Biochemist: The target is a C-type lectin domain-containing protein from Cyanophyceae: MIILSLSEVQITNFSTPWGAEKGICYLGKTFLPINVHANHQEAIAACRRDLDLGMLSIILDDGDRITLCWYFSESFD

The starting nanobody is: QVQLVESGGALVQPGGSLRLSCAASGFISRIKVMRWYRQAPGKEREWVAGIITTDGSTSYEDSVKGRFTISRDDARNTVYLQMNSLKPEDTAVYYCAAIVSLNYNPAAVVLYWGQGTQVTVSS

The two are predicted to dock like this:
Amino acid sequence: MIILSLSEVQITNFSTPWGAEKGICYLGKTFLPINVHANHQEAIAACRRDLDLGMLSIILDDGDRITLCWYFSESFD
Amino acid sequence: QVQLVESGGALVQPGGSLRLSCAASGFISRIKVMRWYRQAPGKEREWVAGIITTDGSTSYEDSVKGRFTISRDDARNTVYLQMNSLKPEDTAVYYCAAIVSLNYNPAAVVLYWGQGTQVTVSS
């Protein structure tokens, strides 16, 4: 369960068939912003539920918003 | 794997209303989030609204809050965007998107896109 600041990540663009999407790069993985939460406690609870289901999630606190992000793959199944 | 078909785009007058539909088919059980995006001429695509399929929670971009409503009909695997109090600034191609968990790497998600539907708000 990881809460990250802007200094710990890189904001990046990645291509989709219909245009560029903004993502968050952390430790060689790209994460897609999914939902904004009112506080750390709500975001942590959401992140824990995702991890318990086998999904890799991170939380970005950029000083303005607290965003739950999911591990995004550019490759399909 | 997942196919999305948007419909309902039209020409409307300022202050008018319009409902967009996005029908999903294929491996729909792995869809975790449905979203609407829009792209105005000469501008970058922007996120408009989203709904998380597991708990129904919704979120909106600030400029559409109170005017647009995203909703889902589970029986038809269809997501709607109800757009009220339309402004010329809402003119764009509206795209439906699905965030889908991968089968072989369930820790990860991918994006699927529809082809878009044109909304024009003009006198």
């Amino acid at each position: 369960m990881i809460i990250l600041s802007l200094s710990e990540v890189q904001i990046t663009n990645f291509s989709t068939p219909w245009g560029a999407e903004k993502g968050i790069c952390y430790l060689g993985k790209t994460f897609l912003p999914i939902n904004v939460h009112a506080n750390h406690q709500e975001a942590i609870a959401a992140c824990r539920r995702d991890l318990d289901l086998g999904m890799l999630s991170i939380i970005l606190d950029d000083g303005d918003r607290i965003t739950l992000c999911w591990y995004f793959s550019e490759s399909f199944d | 794997q997942v196919q999305l078909v948007e419909s309902g785009g039209a020409l409307v007058q300022p202050g008018g209303s319009l409902r967009l539909s996005c029908a999903a088919s294929g491996f729909i059980s792995r869809i975790k989030v449905m979203r609407w995006y829009r792209q105005a001429p000469g501008k970058e695509r922007e996120w408009v609204a989203g709904i998380i399929t597991t708990d129904g929670s919704t979120s909106y971009e600030d400029s559409v809050k109170g005017r647009f409503t995203i909703s889902r009909d589970d029986a038809r695997n269809t997501v709607y965007l109800q757009m009220n109090s339309l402004k010329p600034e809402d003119t764009a191609v509206y795209y439906c998107a699905a965030i889908v968990s991968l089968n072989y790497n369930p820790a990860a998600v991918v994006l699927y896109w529809g082809q878009g539907t044109q909304v024009t708000v003009s006198s």

Structural biologist: Every structure and outcome here is computed, and none comes from a binding measurement.

Biochemist: Numbering each chain sequentially, what does Lys32Thr in the binder's CDR1 do?

Structural biologist: It scores below the starting design, so lysine stays. Lys32 lies against target Trp70, whereas the threonine variant cannot be placed reliably on the target. Threonine may be too short to cover the indole ring, but there are no dependable new contacts to confirm that.

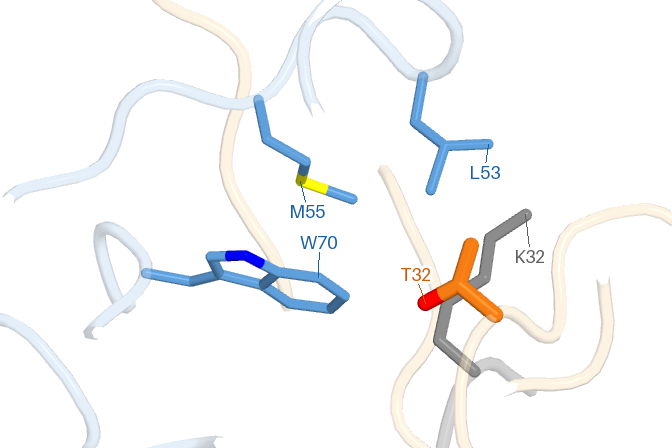
Binder mutation Lys32Thr, with the old side chain gray, the new one orange, and target Leu53, Met55 and Trp70 blue. These views use one predicted model apiece and draw its polar contacts as dashes; the text counts only contacts that most of the models share.

Biochemist: What about Ala107Ile in CDR3?

Structural biologist: The calculation disfavors it, and it is dropped. Ala107 makes a main-chain hydrogen bond with the backbone of target Leu56. With isoleucine, no trustworthy arrangement of the complex emerges. Perhaps its bulky, branched side chain is hard to fit where two backbones approach so closely.

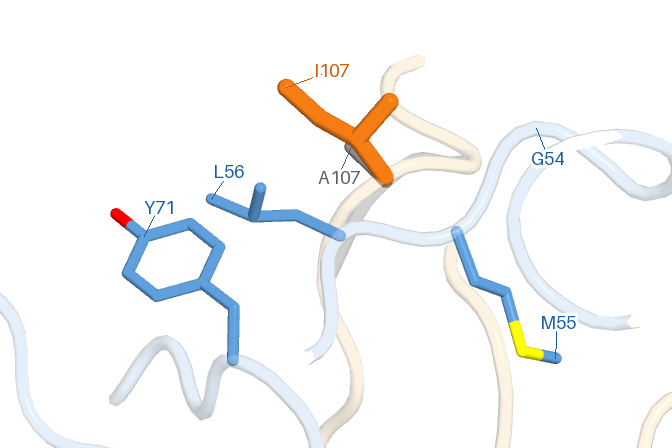
Binder mutation Ala107Ile beside target Gly54, Met55, Leu56 and Tyr71.

Biochemist: And Ile99Val, in the same loop?

Structural biologist: The modelled interaction is essentially unchanged, so isoleucine remains. Valine is one carbon smaller but reaches the same hydrophobic patch of target Leu32, Ile34 and Trp70. Elsewhere, binder Val109 picks up target Phe72, while binder Tyr95 leaves target Trp18.

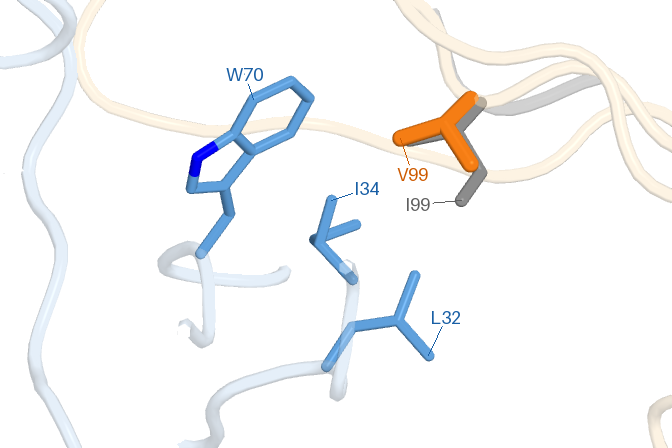
Binder mutation Ile99Val with target Leu32, Ile34 and Trp70.

Biochemist: How does Val110Arg in CDR3 fare?

Structural biologist: It is a predicted loss, leaving the start as the running best. Val110 rests against target Ser73 and Phe76, and the arginine variant's placement is uncertain. A long, charged side chain probably suits that spot less well than a compact, nonpolar one.

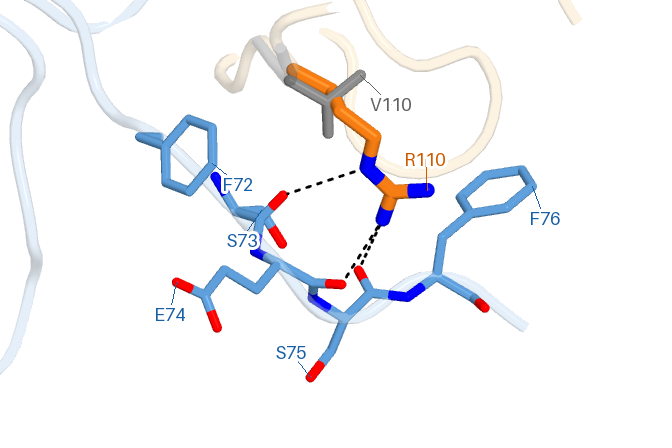
Binder mutation Val110Arg near target Phe72, Ser73, Glu74, Ser75 and Phe76.

Biochemist: What happens with Lys32Arg in CDR1?

Structural biologist: The modelled interface improves, and this becomes the running best. Arginine keeps the positive charge and the contact with target Trp70, and its flat guanidinium group may suit the ring better. Binder Asp55 also gains a salt bridge to target Arg49, which could contribute, although binder Tyr95 and Ile99 lose touch with target Trp18 and Ile34, respectively.

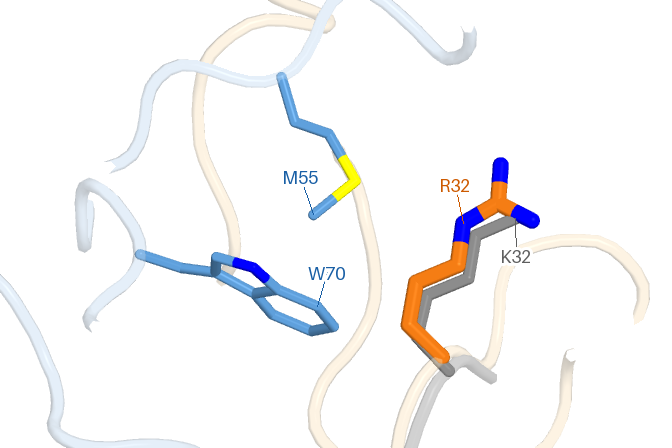
Binder mutation Lys32Arg beside target Met55 and Trp70.

Biochemist: With Arg32 in place, what does Ala107Gln do?

Structural biologist: It scores level with the running best and is not carried forward. Both residues make backbone hydrogen bonds with target Gly54 and Leu56. Glutamine adds some packing against Leu56, so a longer side chain apparently fits here without bringing any benefit.

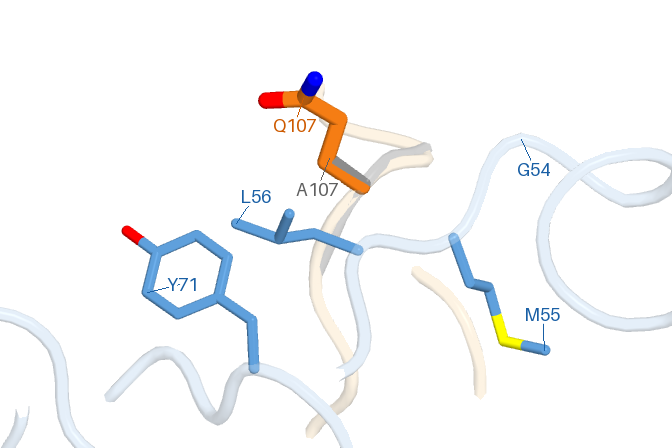
Binder mutation Ala107Gln with target Gly54, Met55, Leu56 and Tyr71.

Biochemist: And Val33Ala in CDR1?

Structural biologist: That gives a large predicted gain, and Ala33 joins Arg32 in the running best. Alanine touches target Trp70, as valine does. The new contacts are in CDR2, where binder Ile52 reaches target Ile34 and binder Ser57 hydrogen-bonds to target Asn35. My inference is that removing two methyl groups lets the neighboring loop settle closer to that target strand.

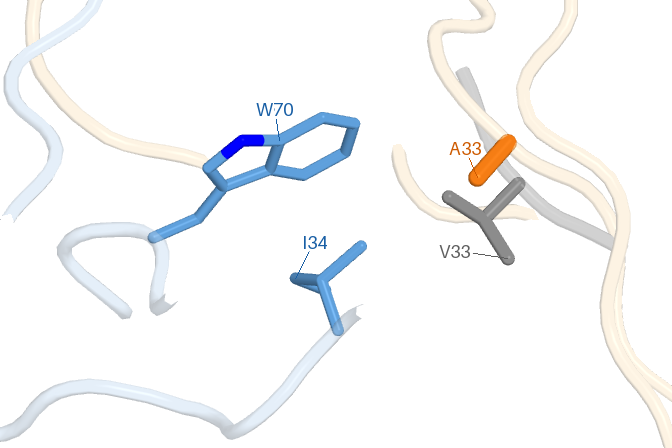
Binder mutation Val33Ala next to target Ile34 and Trp70.

Biochemist: What comes of Val110Met?

Structural biologist: The modelled interaction gets weaker, so valine stays. Methionine meets target Ser75 in place of valine's partners, Ser73 and Phe76. Being hydrophobic seems insufficient here, since the longer, flexible chain gives up the contact with the aromatic residue.

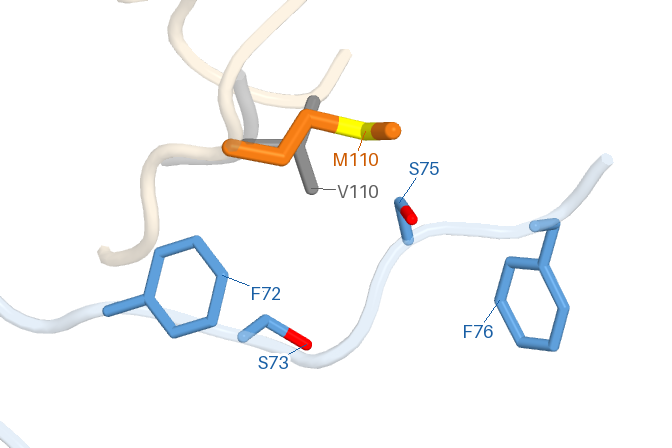
Binder mutation Val110Met among target Phe72, Ser73, Ser75 and Phe76.

Biochemist: Suppose Arg32Leu in CDR1 is combined with Ala107Ile in CDR3?

Structural biologist: The modelled interface deteriorates sharply, and neither is kept. Leu32 retains arginine's contacts with target Met55 and Trp70 but loses Leu53. Ile107 presses against target Gly54 and Met55, keeping the backbone bond to Gly54 but losing the one to Leu56. Binder Pro106 now meets target Leu56 and Tyr71, suggesting a shifted loop. Ala107Ile is disfavored alone in the starting design, but this pair does not reveal each mutation's share.

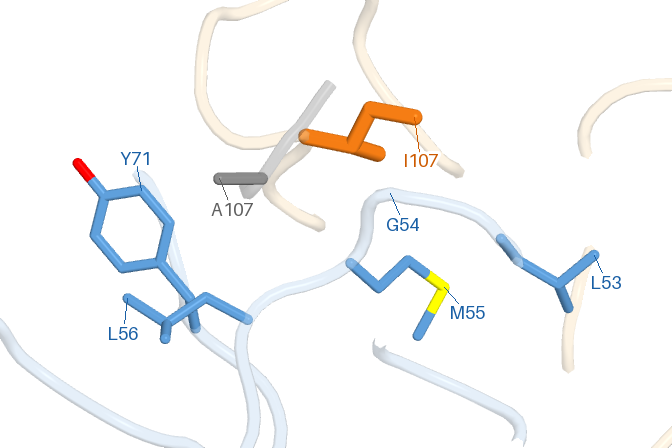
Binder mutation Ala107Ile with target Leu53, Gly54, Met55, Leu56 and Tyr71.

Biochemist: How about Ala107Lys?

Structural biologist: The calculation shows no real preference, and alanine remains. Lysine preserves both backbone bonds, to target Gly54 and Leu56, and also leans on Leu56. In the binder's framework, Tyr37 loses its hydrogen bond to target Glu21. As with glutamine, a flexible chain seems to be accommodated.

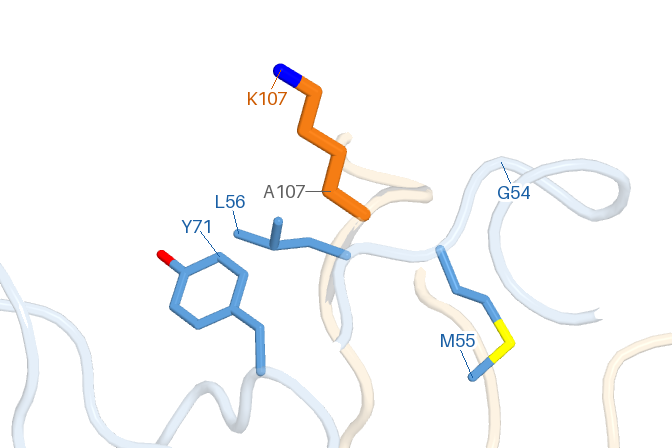
Binder mutation Ala107Lys near target Gly54, Met55, Leu56 and Tyr71.

Biochemist: What do Ser101Pro and Leu111Met, both in CDR3, do together?

Structural biologist: The modelled interaction gets stronger, and both enter the running best. Ser101 only grazes target Met55, whereas proline sits against it. Met111 keeps leucine's contact with target Phe72 and extends to Trp18. Binder Asn105 also gains a hydrogen bond from its backbone to target Asp77. Proline may steady the loop while methionine spans two aromatic residues, but neither can be credited separately.

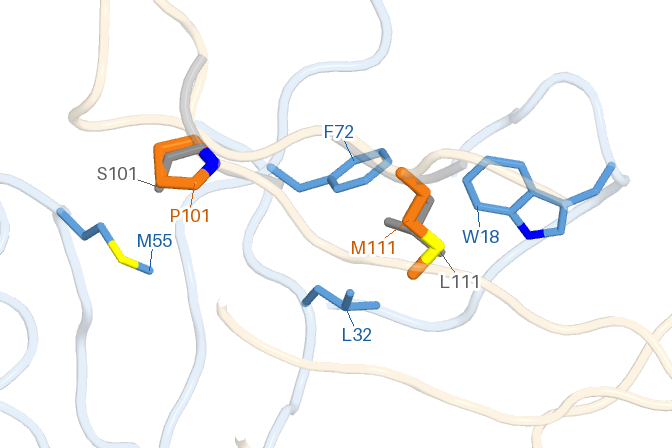
Binder mutations Leu111Met and Ser101Pro with target Trp18, Leu32, Met55 and Phe72.

Biochemist: And the neighboring pair Ala107Leu and Ala108Gly?

Structural biologist: This variant scores far below the running best, so both alanines stay. Leu107 holds the backbone bonds to target Gly54 and Leu56. Ala108 rests on target Tyr71, but glycine merely brushes Tyr71 and Ser73. Binder Leu102 also leaves target Phe76 and Asp77, and binder Arg35 leaves target Leu32. New contacts from binder Thr54 to target Leu53 and binder Val109 to target Met55 apparently do not compensate. The missing methyl, glycine's flexibility or leucine's bulk could each be responsible.

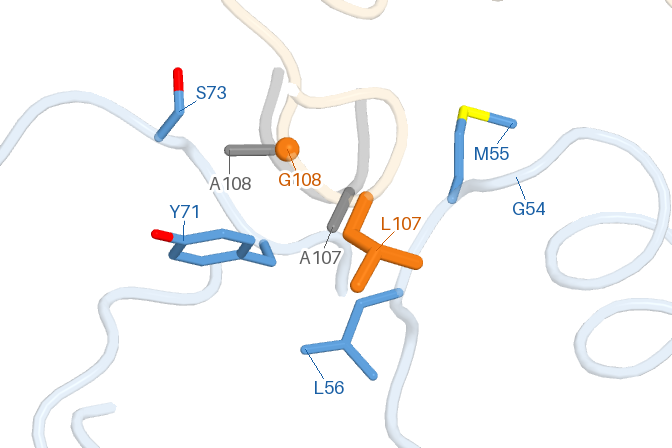
Binder mutations Ala107Leu and Ala108Gly beside target Gly54, Met55, Leu56, Tyr71 and Ser73.

Biochemist: What does Ala107Thr do alone?

Structural biologist: There is little predicted change, and the running best stands. Threonine keeps the backbone bond to target Leu56 but not to Gly54, while binder Glu44 gains a hydrogen bond to the backbone of target Ala20. Threonine branches at the same carbon as isoleucine, so branching alone cannot explain isoleucine's result.

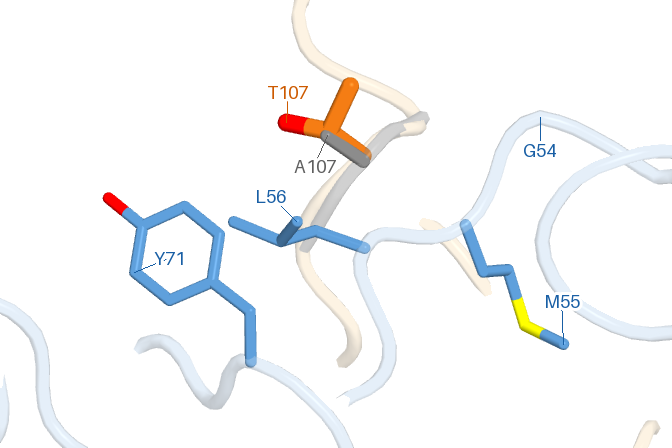
Binder mutation Ala107Thr alongside target Gly54, Met55, Leu56 and Tyr71.

Biochemist: How does Val109Leu in CDR3 compare?

Structural biologist: It is disfavored by the calculation and set aside. Leucine retains valine's packing against target Trp70 and Phe72 and its backbone bonds with Tyr71 and Ser73, and adds Met55. However, binder Pro101, Arg35 and Leu102 lose target Met55, Leu32 and Asp77, respectively, while binder Ile52, Ile99 and Leu102 gain target Trp70, Phe72 and Ser73. Leucine may displace the proline, though such mixed changes give no clear explanation.

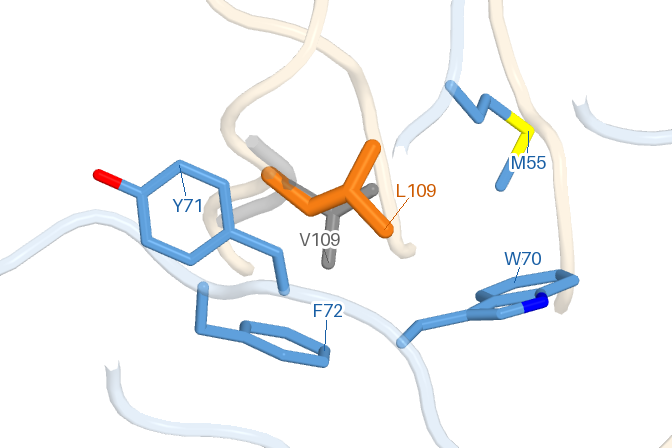
Binder mutation Val109Leu with target Met55, Trp70, Tyr71 and Phe72.

Biochemist: What about Ile52Glu in CDR2 with Leu102Val in CDR3?

Structural biologist: The predicted loss is large, and neither is adopted. Ile52 lies against target Ile34 and Asn35. Glutamate still touches Ile34 and hydrogen-bonds to Asn35, but brings its negative charge near target Asp50. Val102 loses leucine's packing against target Phe76 and Asp77, only skimming Ser73 and Asp77. Binder Tyr104 also lets go of Asp77, and binder Arg35 of target Leu32, although binder Ala108 gains target Ser73. Charge repulsion and a loosened CDR3 are both plausible causes.

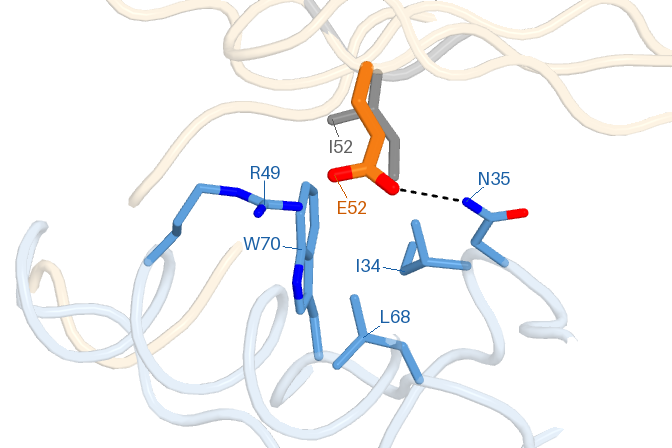
Binder mutation Ile52Glu near target Ile34, Asn35, Arg49, Leu68 and Trp70.

Biochemist: And Val110Ile with Met111Leu, both in CDR3?

Structural biologist: The modelled interface deteriorates, so Val110 and Met111 remain. Ile110 keeps target Phe76 but loses Ser73, while Leu111 touches target Trp18 and Phe72 just as methionine does. Binder Tyr104 and Asn105 lose their hold on target Asp77, though binder Glu44 gains a hydrogen bond to the backbone of target Ala20. Extra bulk at position 110 may shift the loop, but the two mutations' effects cannot be separated.

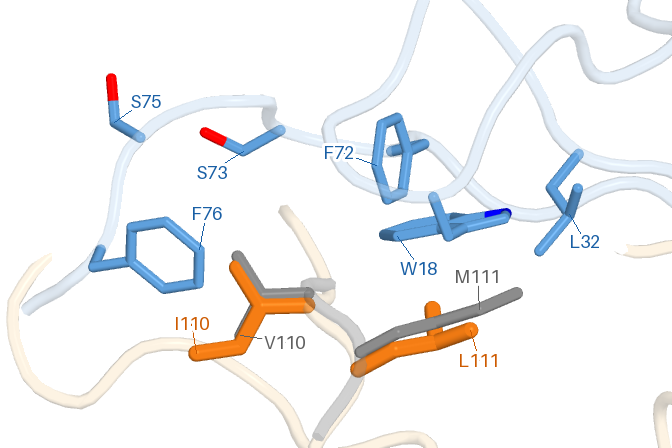
Binder mutations Met111Leu and Val110Ile with target Trp18, Leu32, Phe72, Ser73, Ser75 and Phe76.

Biochemist: Which design is best overall?

Structural biologist: The one carrying Lys32Arg, Val33Ala, Ser101Pro and Leu111Met. It scores far above the start, and its interface is predicted with confidence. Its sequence is: QVQLVESGGALVQPGGSLRLSCAASGFISRIRAMRWYRQAPGKEREWVAGIITTDGSTSYEDSVKGRFTISRDDARNTVYLQMNSLKPEDTAVYYCAAIVPLNYNPAAVVMYWGQGTQVTVSS

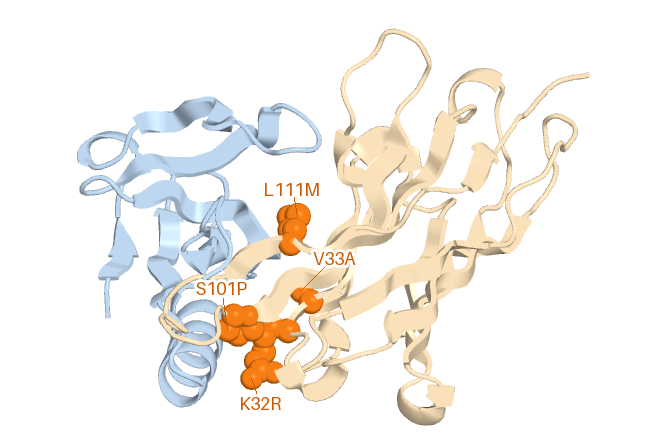
The whole final complex, with the target pale blue, the binder pale orange and the side chains that differ from the start as orange spheres.

Biochemist: So what does this target want from a binder?

Structural biologist: The predictions favor covering target Trp70 and Met55 with side chains of the right size: a long arginine at binder position 32, a small alanine at 33, isoleucine or valine at 99, and valine at 109. As a pair, binder Pro101 and Met111 are favored against target Met55, Trp18 and Phe72.

Main-chain hydrogen bonds carry much of the modelled CDR3 interface. Binder residue 107 pairs with target Gly54 and Leu56, residue 109 with target Tyr71 and Ser73, and residues 103 to 105 with target Asp77. Around these bonds, binder Ala108 meets target Tyr71, and binder Leu102, Val110 and Tyr112 gather on target Phe76. Outside that loop, the binder's nonpolar Ile52 covers target Ile34, while its Arg35 and Asp55 form salt bridges with target Glu21 and Arg49.

Alanine suffices at binder position 107, where glutamine, lysine and threonine are tolerated. The calculation disfavors isoleucine there, along with threonine at 32, leucine at 109 and long side chains at 110. On evidence from paired mutations only, it also suggests caution with leucine at 32 or 107, glycine at 108, valine at 102, isoleucine at 110, and a negative charge at 52 near target Asp50.